# An antibody Fv against an MmcQ/YjbR family protein

The target is an MmcQ/YjbR family DNA-binding protein from Micromonosporaceae, or possibly one domain of it. Its site spans helices, strands and loops, mixing aromatic side chains with basic and polar ones.

Target: MVSPETVSSIALSLPGAHQSAHFDVTDFRVSNKIFCTLPKPGVMGMRIDVAEQAALISEDPATFSAPDNRYGQSGWTFVELATVDPAQLRELITDAWRRLASKKLQAELDEAAAS

Starting Fv: VH: EVQLVESGGGLVQPGGSLRLSCAASGFSMTYFLMNWVRQAPGKGLEWVGEIFGEVNDYTTHYAESVKGRFTISRDDSKNSLYLQMNSLKTEDTAVYYCAREPPTIGGVTQPPLDTYPWGQGTTVTVSS VL: DIVMTQTPLSLSVTPGQPASISCKSSQSLLSSNGNSYLNWVLQKPGQSPQRLIYEGSKRVSGVPDRFSGSGSGTDFTLKISRVEAEDVGVYYCMQDKDPLTFGQGTKLEIK

All structures and outcomes here come from computation, and none has been measured. Numbering runs sequentially along each chain.

At the start, the heavy chain covers target H22, F23, Y71 and W76 and forms salt bridges to R47 and R70. The light chain meets target D68, N69 and R70. Each trial modifies the incumbent, the best design so far.

## Trial 1

Heavy-chain E101K reverses a CDR-H3 charge paired with target R70. Light-chain Y37L replaces a CDR-L1 tyrosine that hydrogen-bonds to the target D68 backbone and rests against N69.

The variant scores level with the incumbent and is not kept. Neither new residue holds a steady contact, but heavy-chain H61 and light-chain P99 now engage target R70, which may compensate.

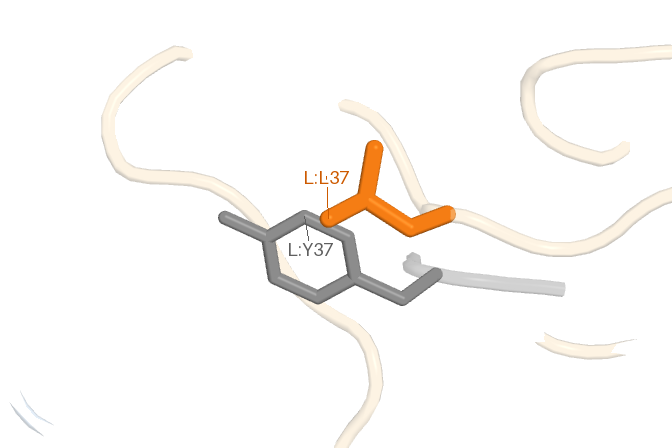
Light-chain Y37L, old binder overlaid on the new pose, with old side chain gray and new orange; target residues, blue elsewhere, are too distant to draw. These views use one predicted model apiece and draw its polar contacts as dashes; only those that persist from model to model count as bonds in the text.

## Trial 2

Heavy-chain Q110H alters a CDR-H3 residue grazing target V25, while light-chain D98N neutralizes a CDR-L3 residue whose backbone hydrogen-bonds to target R70.

The modelled interaction is essentially unchanged, so the incumbent stays. The histidine only brushes target D24 and V25, and the asparagine loses the backbone bond, suggesting that bond is dispensable.

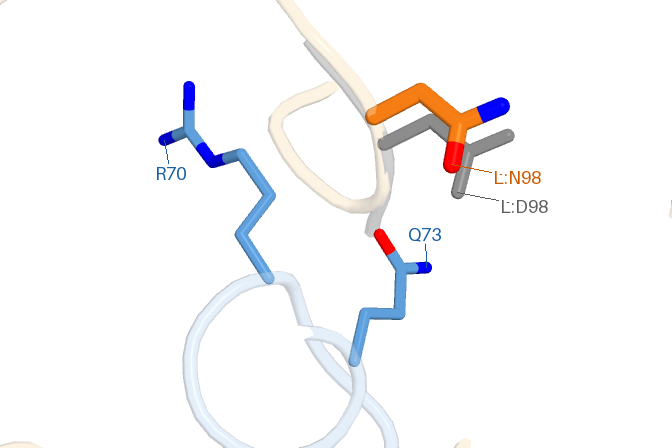
Light-chain D98N beside target R70 and Q73.

## Trial 3

Heavy-chain F52Y adds a hydroxyl to the CDR-H2 ring lying against target R70 and Y71. Light-chain K97S shortens a CDR-L3 residue skimming target D68 through R70.

This pair scores below the incumbent. No reliable pose emerges, so contacts cannot explain the loss.

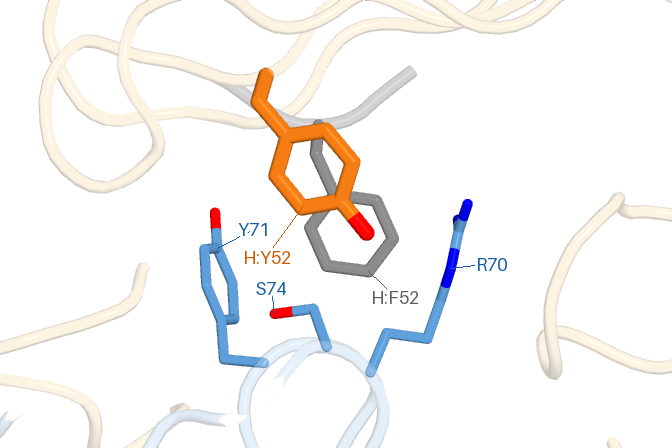
Heavy-chain F52Y with target R70, Y71 and S74.

## Trial 4

Heavy-chain Y31N removes a CDR-H1 ring that lies against target H22 and F23 and hydrogen-bonds to R29. Heavy-chain Q110R puts a longer, charged side chain near target V25.

The modelled interaction gets stronger, and both changes enter the incumbent. The asparagine still meets target H22 and F23, while the arginine hydrogen-bonds to the P39 backbone. Its reach may be what helps, though neither change is tested alone.

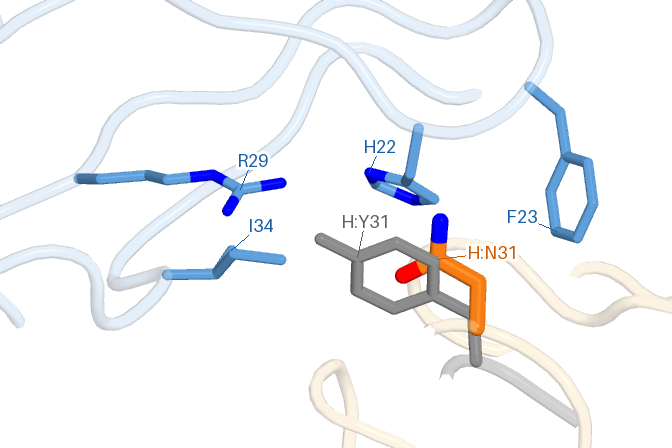
Heavy-chain Y31N with target H22, F23, R29 and I34.

## Trial 5

Heavy-chain F52L replaces the ring against target R70 and Y71. Heavy-chain G107A adds a methyl in CDR-H3, where glycine grazes target P67, N69, Y71 and F78.

The result scores below the incumbent. The leucine hardly reaches target R70, and the alanine only skims V25, P39 and F78. Lost aromatic packing is a plausible cause, as is a less flexible CDR-H3.

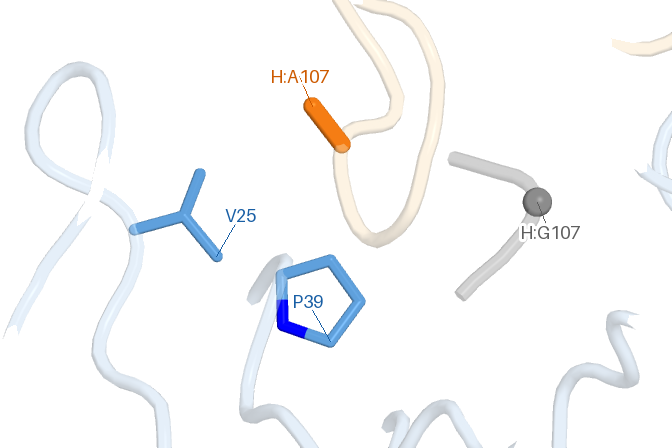
Heavy-chain G107A near target V25 and P39, old binder overlaid on the new pose.

## Trial 6

Heavy-chain N31F restores a ring beside target H22 and F23. Light-chain D98G removes an aspartate that hydrogen-bonds to target Q73 and, through its backbone, R70.

The score holds about steady, and the incumbent remains. The phenylalanine keeps the same packing partners, while the glycine loses the bonds. A new salt bridge from heavy-chain D57 to target K33 may offset that loss.

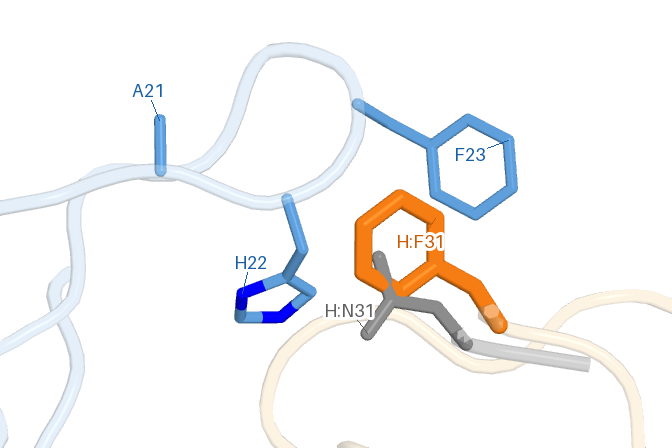
Heavy-chain N31F beside target A21, H22 and F23.

## Trial 7

Heavy-chain F32Y in CDR-H1 and P103E in CDR-H3 both replace residues resting against target F23.

The variant scores far above the incumbent and takes its place. The tyrosine stays on target F23, while the glutamate lies against Y71 and hydrogen-bonds to it through its own backbone. CDR-H1 also gains contacts: heavy-chain S28 and N31 bond to target N32, and heavy-chain T30 meets target K33. Replacing proline frees a backbone amide and may let the loops settle differently, but the credit belongs to the pair.

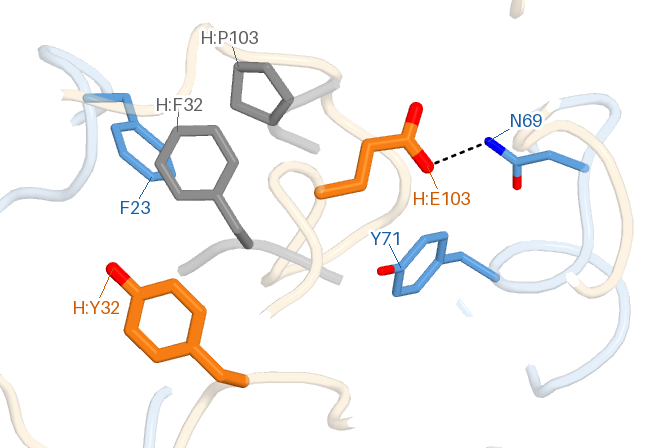
Heavy-chain P103E and F32Y with target F23, N69 and Y71.

## Trial 8

Heavy-chain E103W replaces the glutamate on target Y71, and heavy-chain G107F enlarges the glycine skimming target P67, N69, Y71 and W76.

The modelled interaction gets much weaker. Both rings find target Y71, and the phenylalanine also covers P67 and W76. However, the backbone bond to target Y71 disappears, as do CDR-H1 contacts with N32 and K33. The added bulk probably unseats the loops.

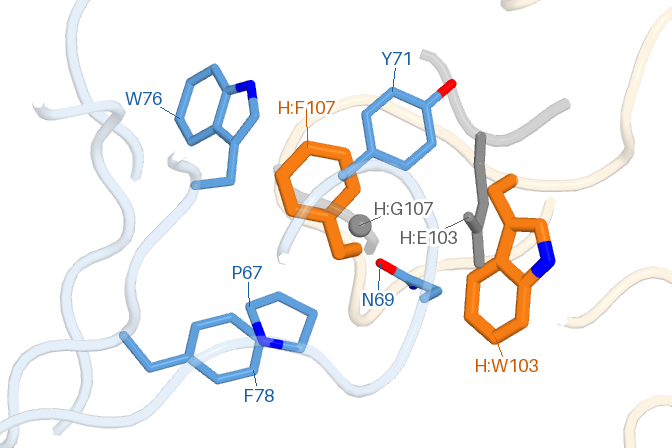
Heavy-chain G107F and E103W among target P67, N69, Y71, W76 and F78.

## Trial 9

Heavy-chain N31Y reverts an asparagine that now hydrogen-bonds to the backbone of target N32 and I34. Light-chain D98G alters a residue whose backbone bonds to target R70.

This scores far below the incumbent. The tyrosine returns to target H22 and F23, and contacts with N32 and K33 are lost; the glycine only grazes R70 and Q73. The similar pair in trial 6 was neutral, suggesting that asparagine matters once it reaches the target backbone.

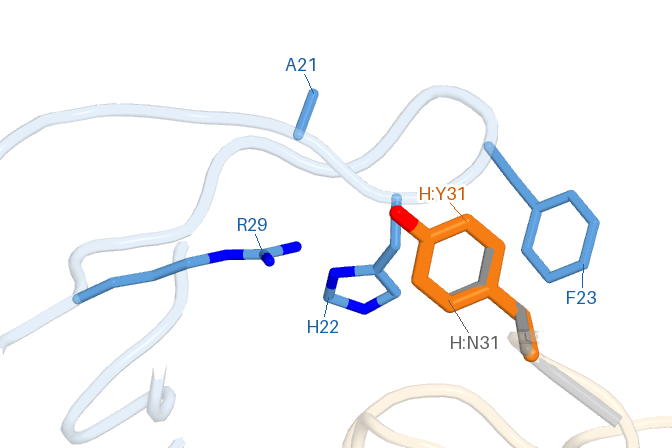
Heavy-chain N31Y with target H22, F23 and R29, old binder overlaid on the new pose.

## Trial 10

Heavy-chain T30R puts a positive charge where threonine touches target K33. Heavy-chain F52T removes the ring now against target Y71 and S74.

The modelled interaction weakens sharply. The pose shifts, the arginine finds no stable partner, and the new threonine scarcely reaches target Y71. Charge repulsion and lost packing could both contribute.

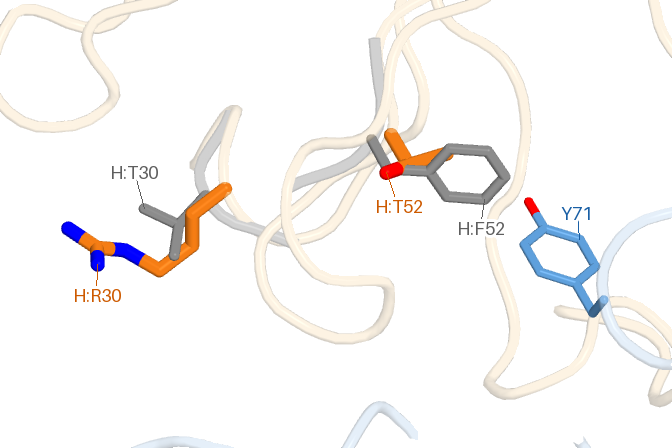
Heavy-chain F52T and T30R with target Y71, old binder overlaid on the new pose.

## Trial 11

Heavy-chain Y32V removes the ring on target F23, and heavy-chain I105Q makes polar a CDR-H3 side chain nestled against target H22, I34 and W76.

The pair scores far below the incumbent. Lost hydrophobic packing is a reasonable guess, but there is no trustworthy pose to check it against.

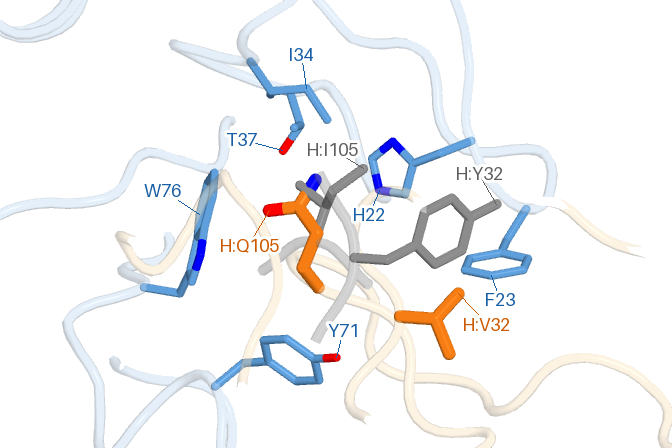
Heavy-chain I105Q and Y32V with target H22, F23, I34 and W76.

## Trial 12

Heavy-chain E50Y replaces a CDR-H2 acid salt-bridged to target R70. Light-chain S31A trims a CDR-L1 serine brushing target D68.

The variant roughly ties with the incumbent, which stays. The alanine has no steady contact, but the tyrosine lies against target R70. Packing a ring against arginine may substitute for the salt bridge.

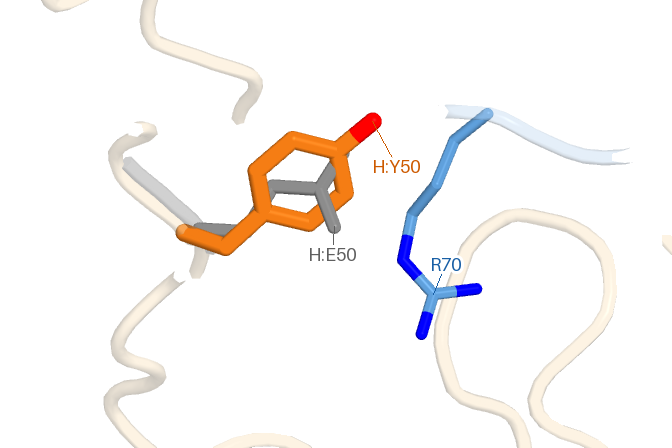
Heavy-chain E50Y beside target R70.

## Trial 13

Light-chain S31R enlarges the serine near target D68, and light-chain D96W replaces a CDR-L3 aspartate whose backbone hydrogen-bonds to target R70.

The modelled interaction becomes far weaker. The tryptophan keeps that bond and the arginine makes no lasting contact, so local contacts explain little. Heavy-chain contacts with target N32 and K33 are lost, hinting at an indirect effect.

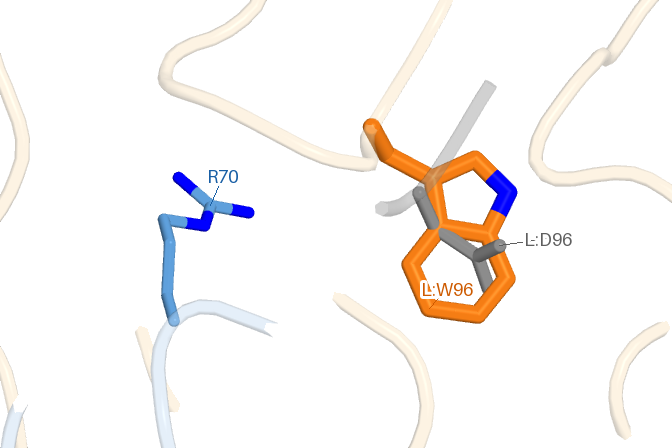
Light-chain D96W beside target R70.

## Trial 14

Heavy-chain M29F alters a CDR-H1 residue with no steady target contact, while heavy-chain N31Y removes the amide bonded to target N32 and I34.

The design scores far below the incumbent. The pose moves, the phenylalanine stays off the target, and the tyrosine lies on target H22 and F23. Losing the asparagine's bonds is the likely cost, though the phenylalanine could also distort the loop.

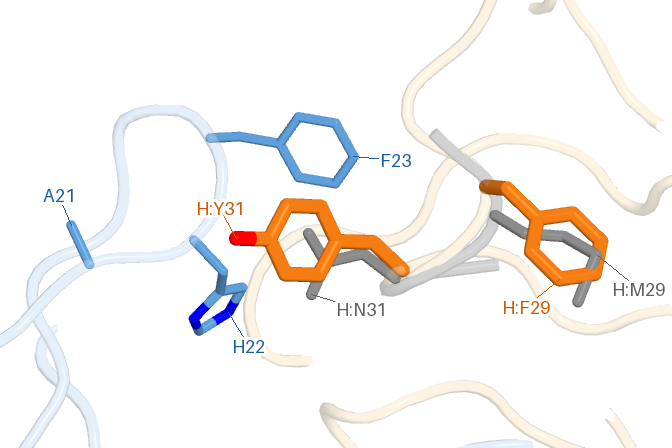
Heavy-chain N31Y and M29F with target A21, H22 and F23, old binder overlaid on the new pose.

## Trial 15

Heavy-chain F52L swaps the ring on target Y71 and S74 for a branched side chain. Light-chain S31Q lengthens the serine near target D68.

A much weaker modelled interaction follows. The leucine keeps target Y71 but loses S74, the glutamine finds no steady partner, and CDR-H1 contacts with target N32 and K33 go. Phenylalanine's shape seems to matter beyond its hydrophobicity.

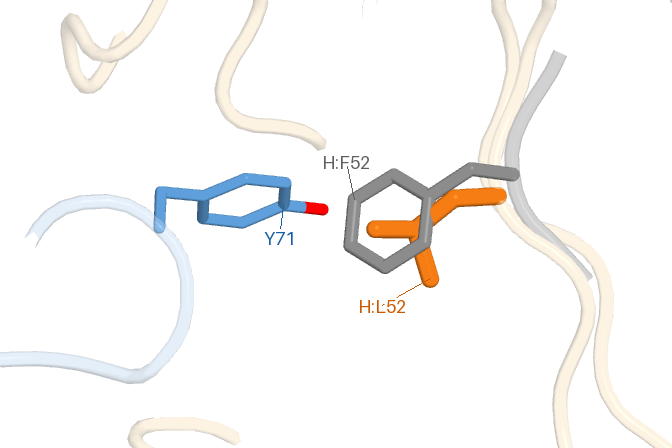
Heavy-chain F52L beside target Y71, old binder overlaid on the new pose.

## Trial 16

Heavy-chain N31Y replaces the asparagine bonded to target N32 and I34. Heavy-chain E54W replaces a CDR-H2 glutamate that salt-bridges to target K33 and touches L100.

The variant scores far below the incumbent. The tyrosine regains target H22, F23 and R29, and the tryptophan spreads across R29 and N32 through I34. That packing apparently cannot repay the lost hydrogen bonds and charge pairing.

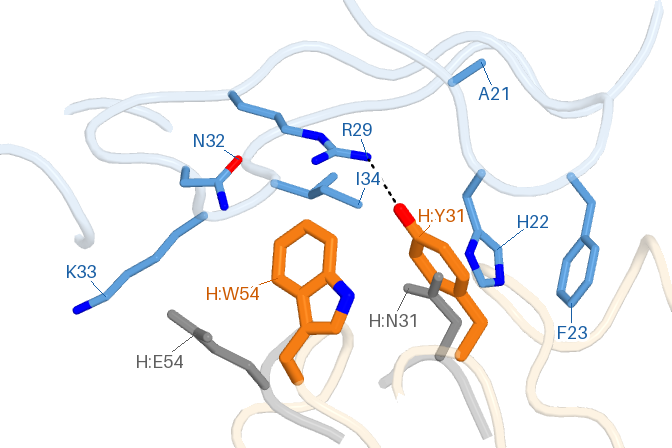
Heavy-chain N31Y and E54W with target H22, F23, R29 and N32 through I34, old binder overlaid on the new pose.

## What this target wants

The best design comes from trial 7. It carries heavy-chain Y31N, F32Y, P103E and Q110R, scores far above the start and has a confidently predicted interface.

Final Fv: VH: EVQLVESGGGLVQPGGSLRLSCAASGFSMTNYLMNWVRQAPGKGLEWVGEIFGEVNDYTTHYAESVKGRFTISRDDSKNSLYLQMNSLKTEDTAVYYCAREPETIGGVTRPPLDTYPWGQGTTVTVSS VL: DIVMTQTPLSLSVTPGQPASISCKSSQSLLSSNGNSYLNWVLQKPGQSPQRLIYEGSKRVSGVPDRFSGSGSGTDFTLKISRVEAEDVGVYYCMQDKDPLTFGQGTKLEIK

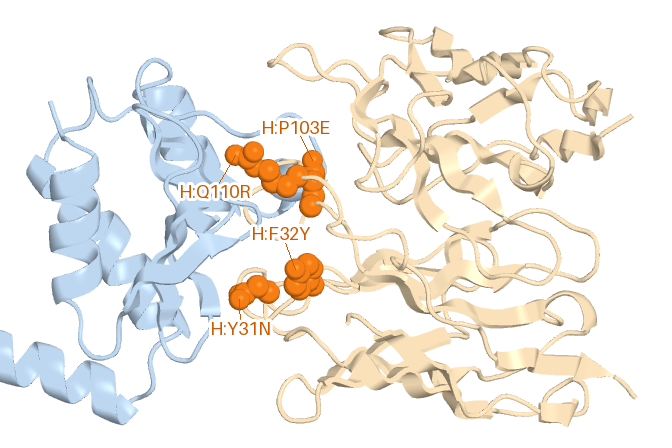
The final complex, target pale blue and binder pale orange, with changed side chains as orange spheres.

The predictions favor small polar residues at heavy-chain S28, T30 and N31 along target N32 through I34, with acidic heavy-chain E54 and D57 facing target K33 and R47. On the aromatic surface, they favor heavy-chain Y32 on target F23, heavy-chain F52 and E103 on target Y71, and hydrophobic heavy-chain I105 against target I34 and W76. Because changes came in pairs, these individual preferences are inferences.

Target R70 is held by heavy-chain E50 and E101 and the light-chain CDR-L3 backbone, although variants lacking either acid score about level.

The predictions disfavor replacing heavy-chain F52, even with tyrosine, and restoring tyrosine at heavy-chain 31. Large aromatics at heavy-chain 54, 103 and 107 or light-chain 96 also accompany steep losses. Above all, they argue against adding bulk at the expense of the CDR-H1 contacts with target N32 and K33.